Nanobody mutations at the TusA interface

The target is the sulfur carrier protein TusA from Gammaproteobacteria.

Target sequence: MLIEADAELDARGLFCPEPVMMLHTKVRELAAGEVLKVSATDPSTQRDIPKFCTFLEHQLLDSSEEDGTYTYFIRKKL

Starting nanobody, numbered sequentially like the target rather than by an antibody scheme: EVQLLESGGGEVQPGGSLRLSCAASGFTLGEDFMSWYRQAPGKQREWVSIIFEDGSIIYAESVKGRFTISRDNAKNTLYLQMSSLRAEDTAVYYCARYDAYRDSRGRLRIRAYWGQGTLVTVKP

Here is the predicted structure of the unmutated complex.
């Protein structure tokens, strides 16, 4: 199974709060309902990205980890 | 010219409280990311808390539940309310402002501005 993304954000190698700052900035560029794939390596994103989605009412479609890389799929609020 | 001036630092006993202020000039709060960082002697600068333009807030785990970030856009001032202070909170505290701009290629970018810092000492 594969989630298709309309855009990508590479936040690997960055530390809190930079991944979330980039996420805020990138989501502004999306149209409502578009899906963003986010890659990160800071473990704090496991706490912060779900909070971002909850606070702004975006939908966290998927969250996974492989080889120290965290991957998130987020649908922008309608 | 953008300027950030921190104040409110001082000496406090363990368990005590302080409120830090960061007066901003040269820009208007409310459309930029604002944060607090701290740097203890001999250590690297450590992120403490951030408030985003939409009002959402994140805290570092080491301060969560003890510190509260807030802002007053009418006064162009960022605050950090610190409570239950511990010796490990001793540091110079800096506020930071981030703004978004477009570079020459039209890409959205983020730029940081730093204050001079205010010293917080929690007595052993």
């Amino acid at each position: 199974m594969l989630i298709e993304a309309d855009a990508e954000l590479d936040a690997r190698g960055l530390f809190c709060p930079e991944p979330v700052m980039m996420l805020h900035t990138k989501v502004r560029e999306l149209a409502a309902g578009e899906v963003l794939k986010v890659s990160a390596t800071d473990p704090s994103t496991q706490r912060d990205i779900p909070k971002f989605c909850t606070f702004l009412e975006h939908q966290l479609l998927d969250s996974s980890e492989e080889d120290g890389t965290y991957t998130y799929f987020i649908r922008k609020k309608l | 010219e953008v300027q950030l001036l921190e104040s409110g630092g001082g000496e406090v006993q363990p368990g005590g409280s302080l409120r830090l202020s960061c007066a901003a000039s040269g820009f208007t709060l409310g459309e930029d990311f604002m944060s607090w960082y701290r740097q203890a002697p001999g250590k690297q600068r450590e992120w403490v808390s951030i408030i985003f333009e939409d009002g959402s807030i994140i805290y570092a785990e080491s301060v969560k539940g003890r510190f509260t970030i807030s802002r007053d856009n009418a006064k162009n001032t960022l605050y950090l309310q610190m409570s239950s202070l511990r010796a490990e909170d001793t540091a110079v505290y800096y506020c930071a402002r981030y703004d978004a701009y477009r570079d020459s290629r039209g890409r959205l970018r983020i730029r940081a501005y730093w204050g001079q810092g205010t010293l917080v000492t929690v007595k052993p």

Every structure and binding effect here is a computer prediction, not a measurement.

The first mutant, F52Y in the nanobody's CDR2, is predicted to bind more weakly than the start. The original phenylalanine lies against V20, M21 and H24 on a target helix, whereas the mutant cannot be placed reliably. Tyrosine adds only a hydroxyl, but burying that polar group on a mostly greasy patch may be costly. The start remains the working design.

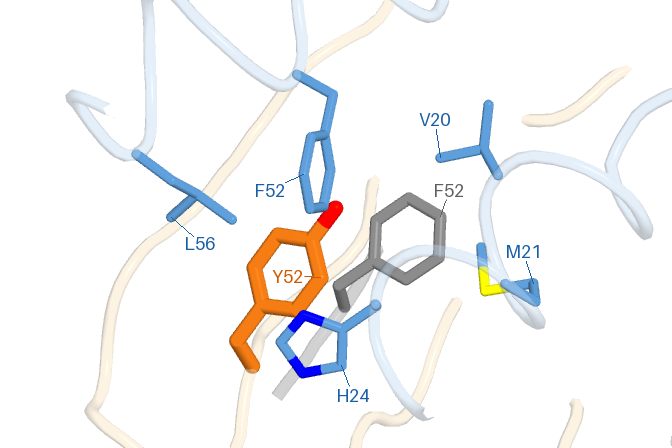
F52Y near target V20, M21, H24, F52 and L56, with the old side chain gray, the new one orange and target residues blue. Here and below, any dashes link polar atoms that lie close in one sampled model; some don't hold up in repeat predictions, and the text doesn't count them.

Y98L, in CDR3, is expected to help. Both tyrosine and leucine touch target M21, so the contacts alone do not explain the gain. Possibly a smaller, purely nonpolar side chain fits more comfortably against the methionine. L98 joins the working design.

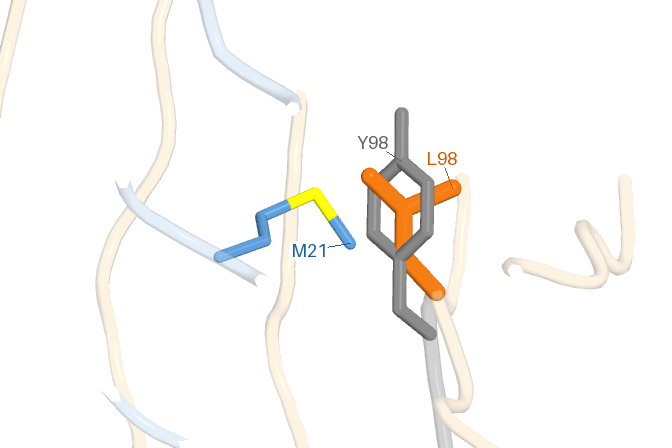
Y98L beside target M21.

With D54S in CDR2, predicted binding is far weaker. The aspartate hydrogen bonds to target H24 and rests against target L56, while the serine mutant has no dependable binding position. Serine can also hydrogen bond, but may be too small to serve both neighbors. D54 stays.

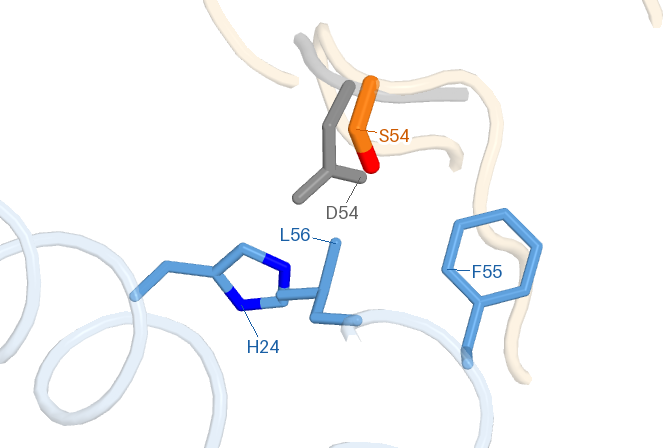
D54S laid onto the earlier design's pose, with target H24, F55 and L56.

Pairing G55H with I58L in CDR2 leaves predicted binding about the same. Histidine only grazes target F55, as glycine does. Leucine keeps the isoleucine's contacts with target V20 and D48 but loses target P17, which suggests some tolerance for a different hydrophobic shape. Neither mutation is kept.

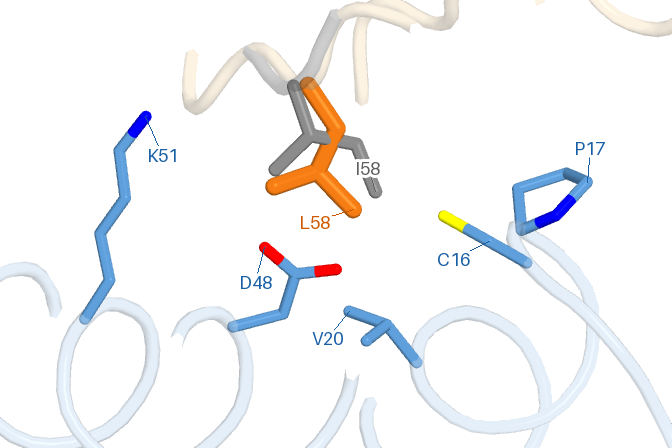
I58L among target C16, P17, V20, D48 and K51.

F52Y together with L98I is expected to hurt badly. In the working design, binder F52 covers target V20, M21 and H24, and binder L98 also meets that methionine. The mutant's placement is too uncertain to assign new contacts. F52Y is already unfavorable alone, but the share due to isoleucine's different branching cannot be separated out. Both are dropped.

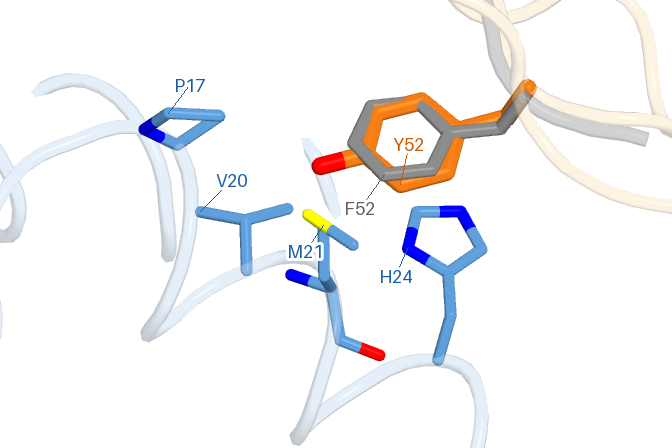
F52Y superimposed on the earlier design's pose, beside target P17, V20, M21 and H24.

The CDR2 double mutant F52D and S56T is predicted to bind far more weakly and is set aside. It replaces the ring on the target helix with a charge, and adds a methyl to a serine that hydrogen bonds to target H24 and touches target F55. No trustworthy complex emerges. Charge on the nonpolar patch is a likely cause, though threonine may contribute.

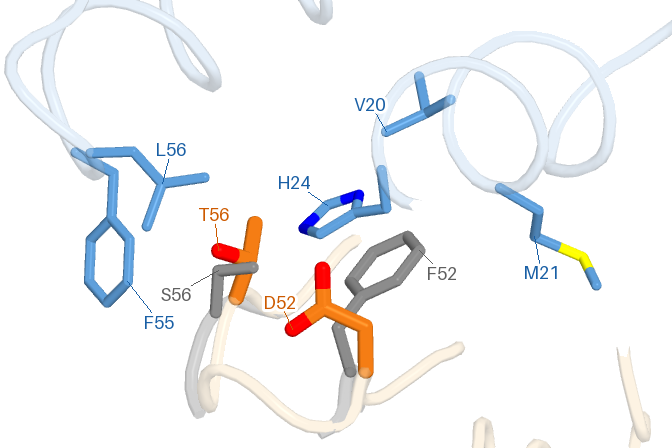
F52D and S56T laid onto the earlier design's pose, with target V20, M21, H24, F55 and L56.

I50L with S56E, also in CDR2, makes little predicted difference. Leucine retains the contacts with target P17 and M21. Glutamate preserves the serine's hydrogen bond to target H24 and its contact with target F55, and also reaches target F52. Meanwhile binder F33 loses target H24, and binder I58 loses target V20 and D48. The gains and losses may cancel, and the working design is unchanged.

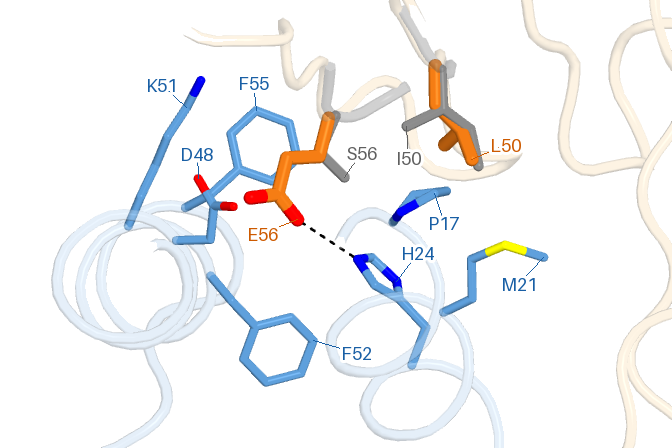
S56E and I50L with target P17, M21, H24, D48, K51, F52 and F55.

Combining F52Q and E53Q in CDR2 is expected to hurt severely. The first mutation removes the ring from target V20, M21 and H24, and the second removes the charge that forms a salt bridge with target R28. The mutant has no reliable placement. A neutral amide is probably a poor substitute for either group, but the pair does not show which matters more. Neither is carried forward.

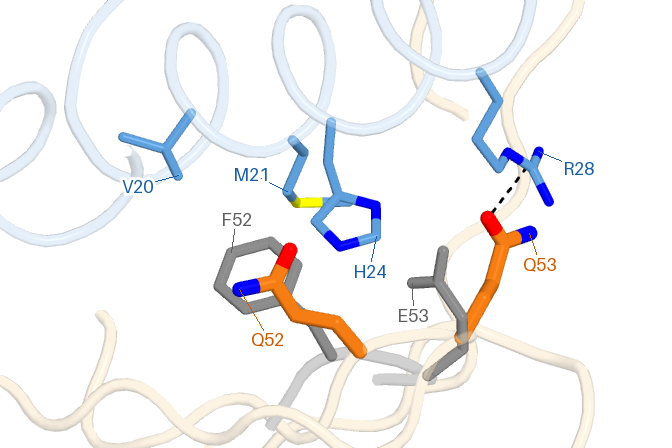
F52Q and E53Q near target V20, M21, H24 and R28.

S56F on its own is predicted to bind far more tightly. Serine offers a hydrogen bond to target H24 and a contact with target F55. Phenylalanine gives up that bond but nestles among target V20, H24, K51, F52 and F55, spanning two helical stretches. The ring probably fills a largely hydrophobic hollow that serine leaves open, and burying that surface would more than repay the lost bond. F56 enters the working design.

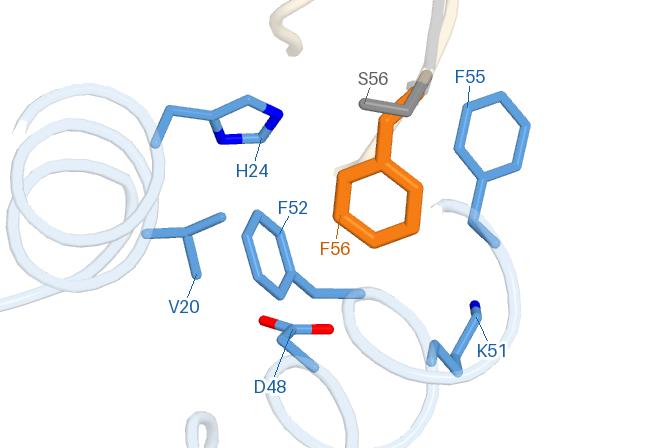
S56F among target V20, H24, D48, K51, F52 and F55.

I58L in CDR2 plus G106D in CDR3 is expected to be roughly neutral. Leucine again holds target V20 and D48 while letting go of target P17. Binder position 106 makes no lasting contact as either glycine or aspartate, so the added charge seems to have nothing to act on. The pair is not adopted.

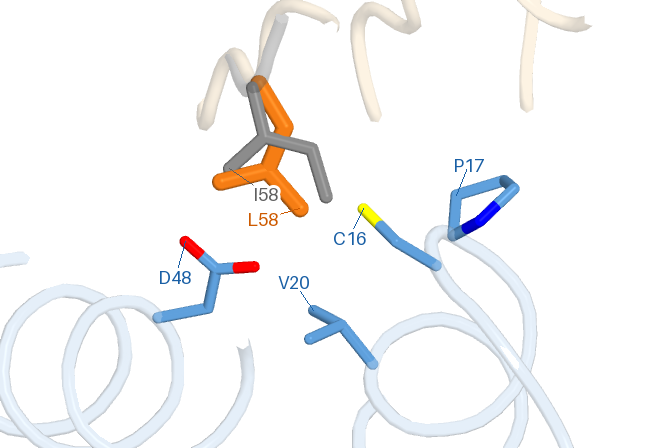
I58L next to target C16, P17, V20 and D48.

The CDR3 mutant A100V is predicted to bind more tightly. Alanine touches only target T25, whereas valine reaches target M21 as well. Nearby, binder I110 picks up target M22 and binder L108 loses target T25. Valine's extra methyl groups plausibly extend the nonpolar cover around target M21. V100 is kept.

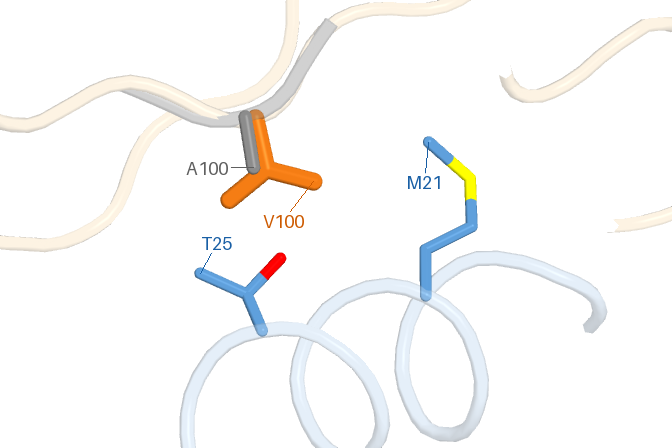
A100V against target M21 and T25.

I50R, in CDR2, is expected to hurt a great deal. Arginine still touches target P17 and M21, as isoleucine does, but binder F33 loses target H24 and binder I58 loses target V20. A long, charged side chain in this nonpolar spot probably pays to shed its water and disturbs its neighbors. Touching the same residues is no guarantee of suitable chemistry, and I50 stays.

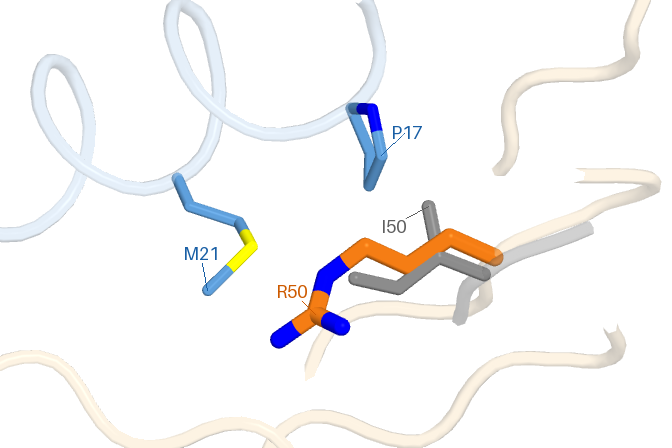
I50R beside target P17 and M21.

Predicted binding hardly moves with G55I in CDR2. Where glycine brushes target F55, isoleucine leans on target L56, and the surrounding contacts rearrange. Binder F52 leaves target V20 and M21 for target F52, while binder E53 trades its salt bridge with target R28 for a hydrogen bond and packing with target H24. It looks like an even exchange, and the glycine is retained.

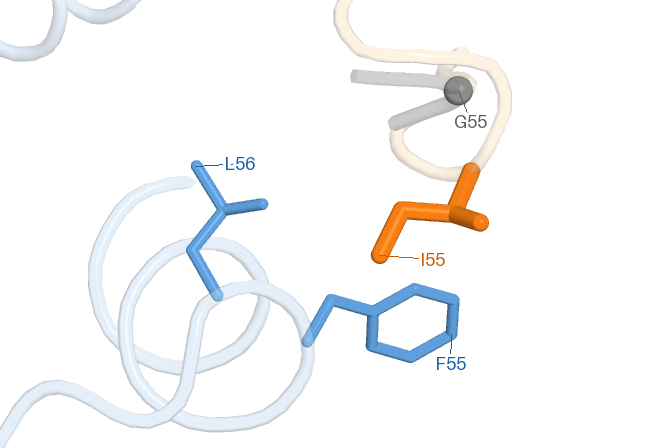
G55I near target F55 and L56.

F52D alone is predicted to bind much more weakly. Aspartate hydrogen bonds to target H24 but loses the ring's packing against target V20, M21 and H24. Binder E53 gains contact with that histidine as binder F56 loses it, and binder K64 moves away from the like-charged target K51. Apparently neither the new bond nor the eased repulsion compensates for the missing hydrophobic cover. The working design keeps its phenylalanine.

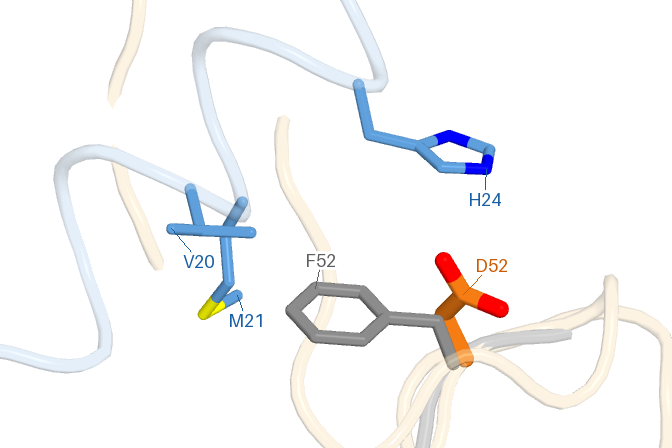
F52D facing target V20, M21 and H24.

D32Y in CDR1 together with E53D in CDR2 is expected to help. Binder position 32 has no consistent target contact before or after. The shorter acid at 53 keeps the salt bridge to target R28, and binder D54 now forms one with that arginine too. Better charge pairing could explain the gain, but an indirect effect of the tyrosine is also possible, so neither mutation gets sole credit. Both go into the working design.

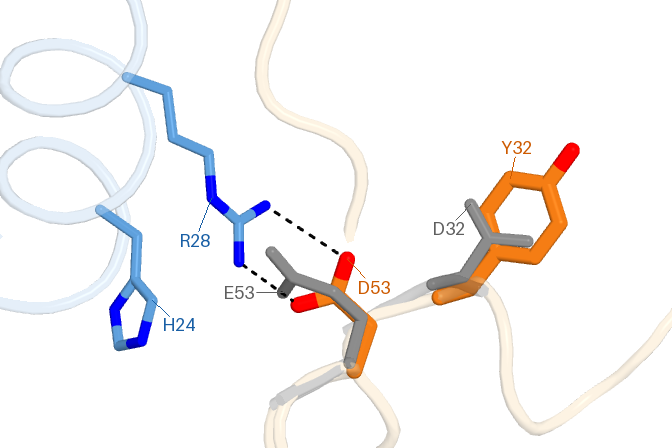
E53D and D32Y with target H24 and R28.

The reversion F56S is predicted to bind more weakly. Serine keeps only target F55, giving up the ring's contacts with target V20, H24, K51 and F52, and binder D54 loses its salt bridge to target R28. Target K51 gains a backbone hydrogen bond with binder I57 and is no longer close to binder K64, but that seems insufficient. This supports the value of filling the hollow, and F56 remains.

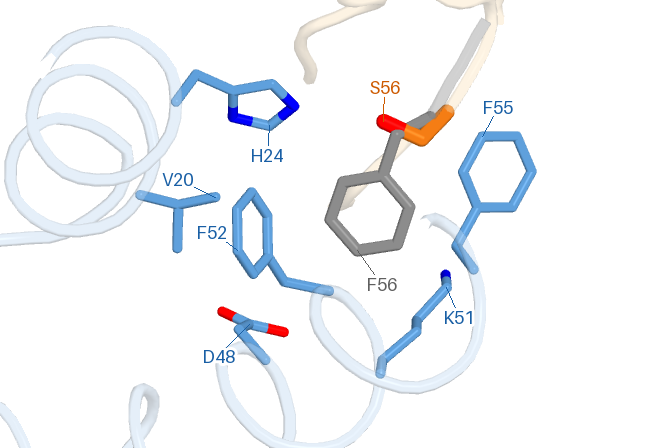
F56S among target V20, H24, D48, K51, F52 and F55.

D54T is expected neither to help nor to hurt appreciably. Threonine keeps the hydrogen bond to target H24 and the contact with target L56. It loses the salt bridge to target R28 and the contact with target F55, but adds packing against the histidine. Its methyl group may supply bulk that serine lacks, although D54S belongs to an earlier background. The aspartate is retained.

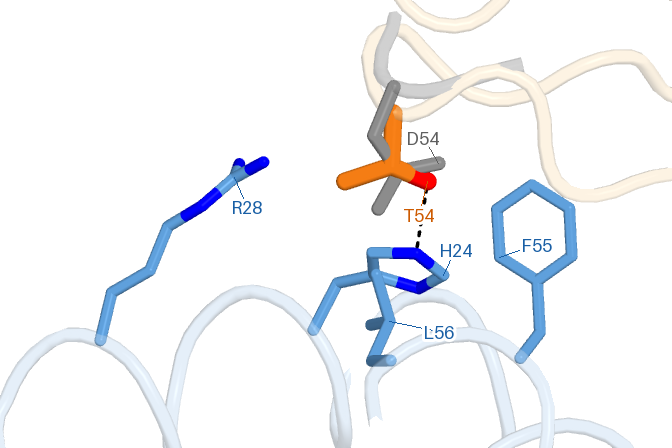
D54T near target H24, R28, F55 and L56.

For F56N in CDR2 with L108V in CDR3, the prediction is weaker binding. Asparagine touches target H24 and F55 and hydrogen bonds to target K51, but misses target V20 and F52. That lysine also gains a backbone hydrogen bond with binder I57 and parts from binder K64. Valine keeps the leucine's contact with target M22, while binder I110 loses its own. Loss of the ring is the likelier cause, given F56S, but L108V is not tested alone. Neither is kept.

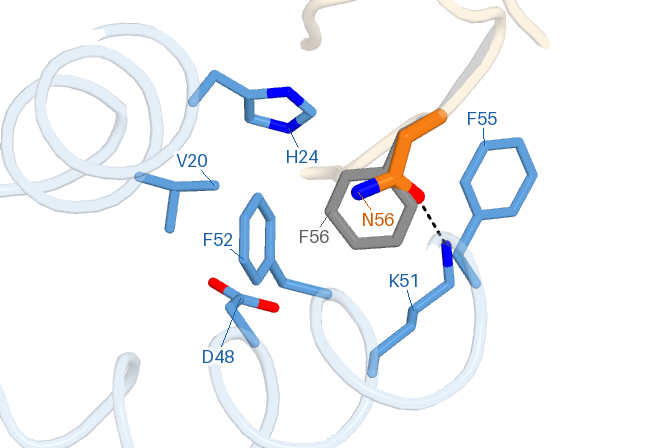
F56N among target V20, H24, D48, K51, F52 and F55.

The best design overall carries D32Y, E53D, S56F, Y98L and A100V. It is predicted to bind far more tightly than the start, and its interface is modelled with confidence.

Final sequence: EVQLLESGGGEVQPGGSLRLSCAASGFTLGEYFMSWYRQAPGKQREWVSIIFDDGFIIYAESVKGRFTISRDNAKNTLYLQMSSLRAEDTAVYYCARLDVYRDSRGRLRIRAYWGQGTLVTVKP

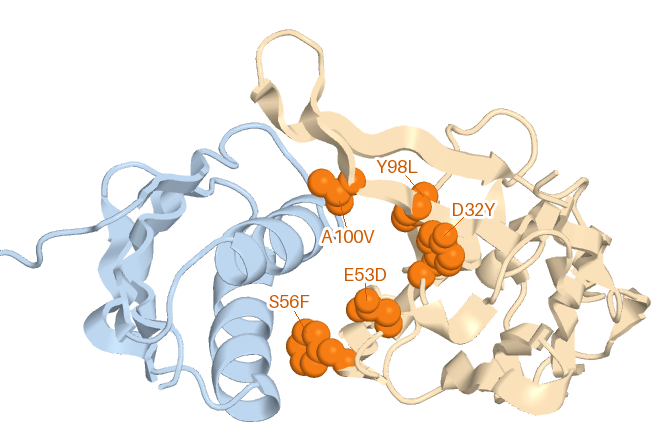
The whole final complex, with the target pale blue, the binder pale orange and side chains that differ from the start as orange spheres.

The predictions favor a binder that covers the patch around target P17, V20 and M21 with nonpolar side chains. Binder F52 sits on the target helix, and binder F56 bridges from it to target F52 and F55. Binder I50, L98 and V100 gather around target M21, joined by binder F33 and I110, while binder W47 and I58 cover the end near target P17. At the polar edge, the favored design pairs binder D53 and D54 with target R28, and position 54 appears to need a hydrogen bond to target H24 plus some bulk, as aspartate or threonine provides. Binder E61 and R102 add modelled salt bridges to target R47 and E29, respectively, though no mutant tests them.

Substitutions at binder positions 55, 58 and 106 make little predicted difference in the combinations tried. The changes to avoid, by these predictions, are tyrosine or a polar residue at binder position 52, arginine at 50, serine at 54, and a small polar side chain in place of the ring at 56.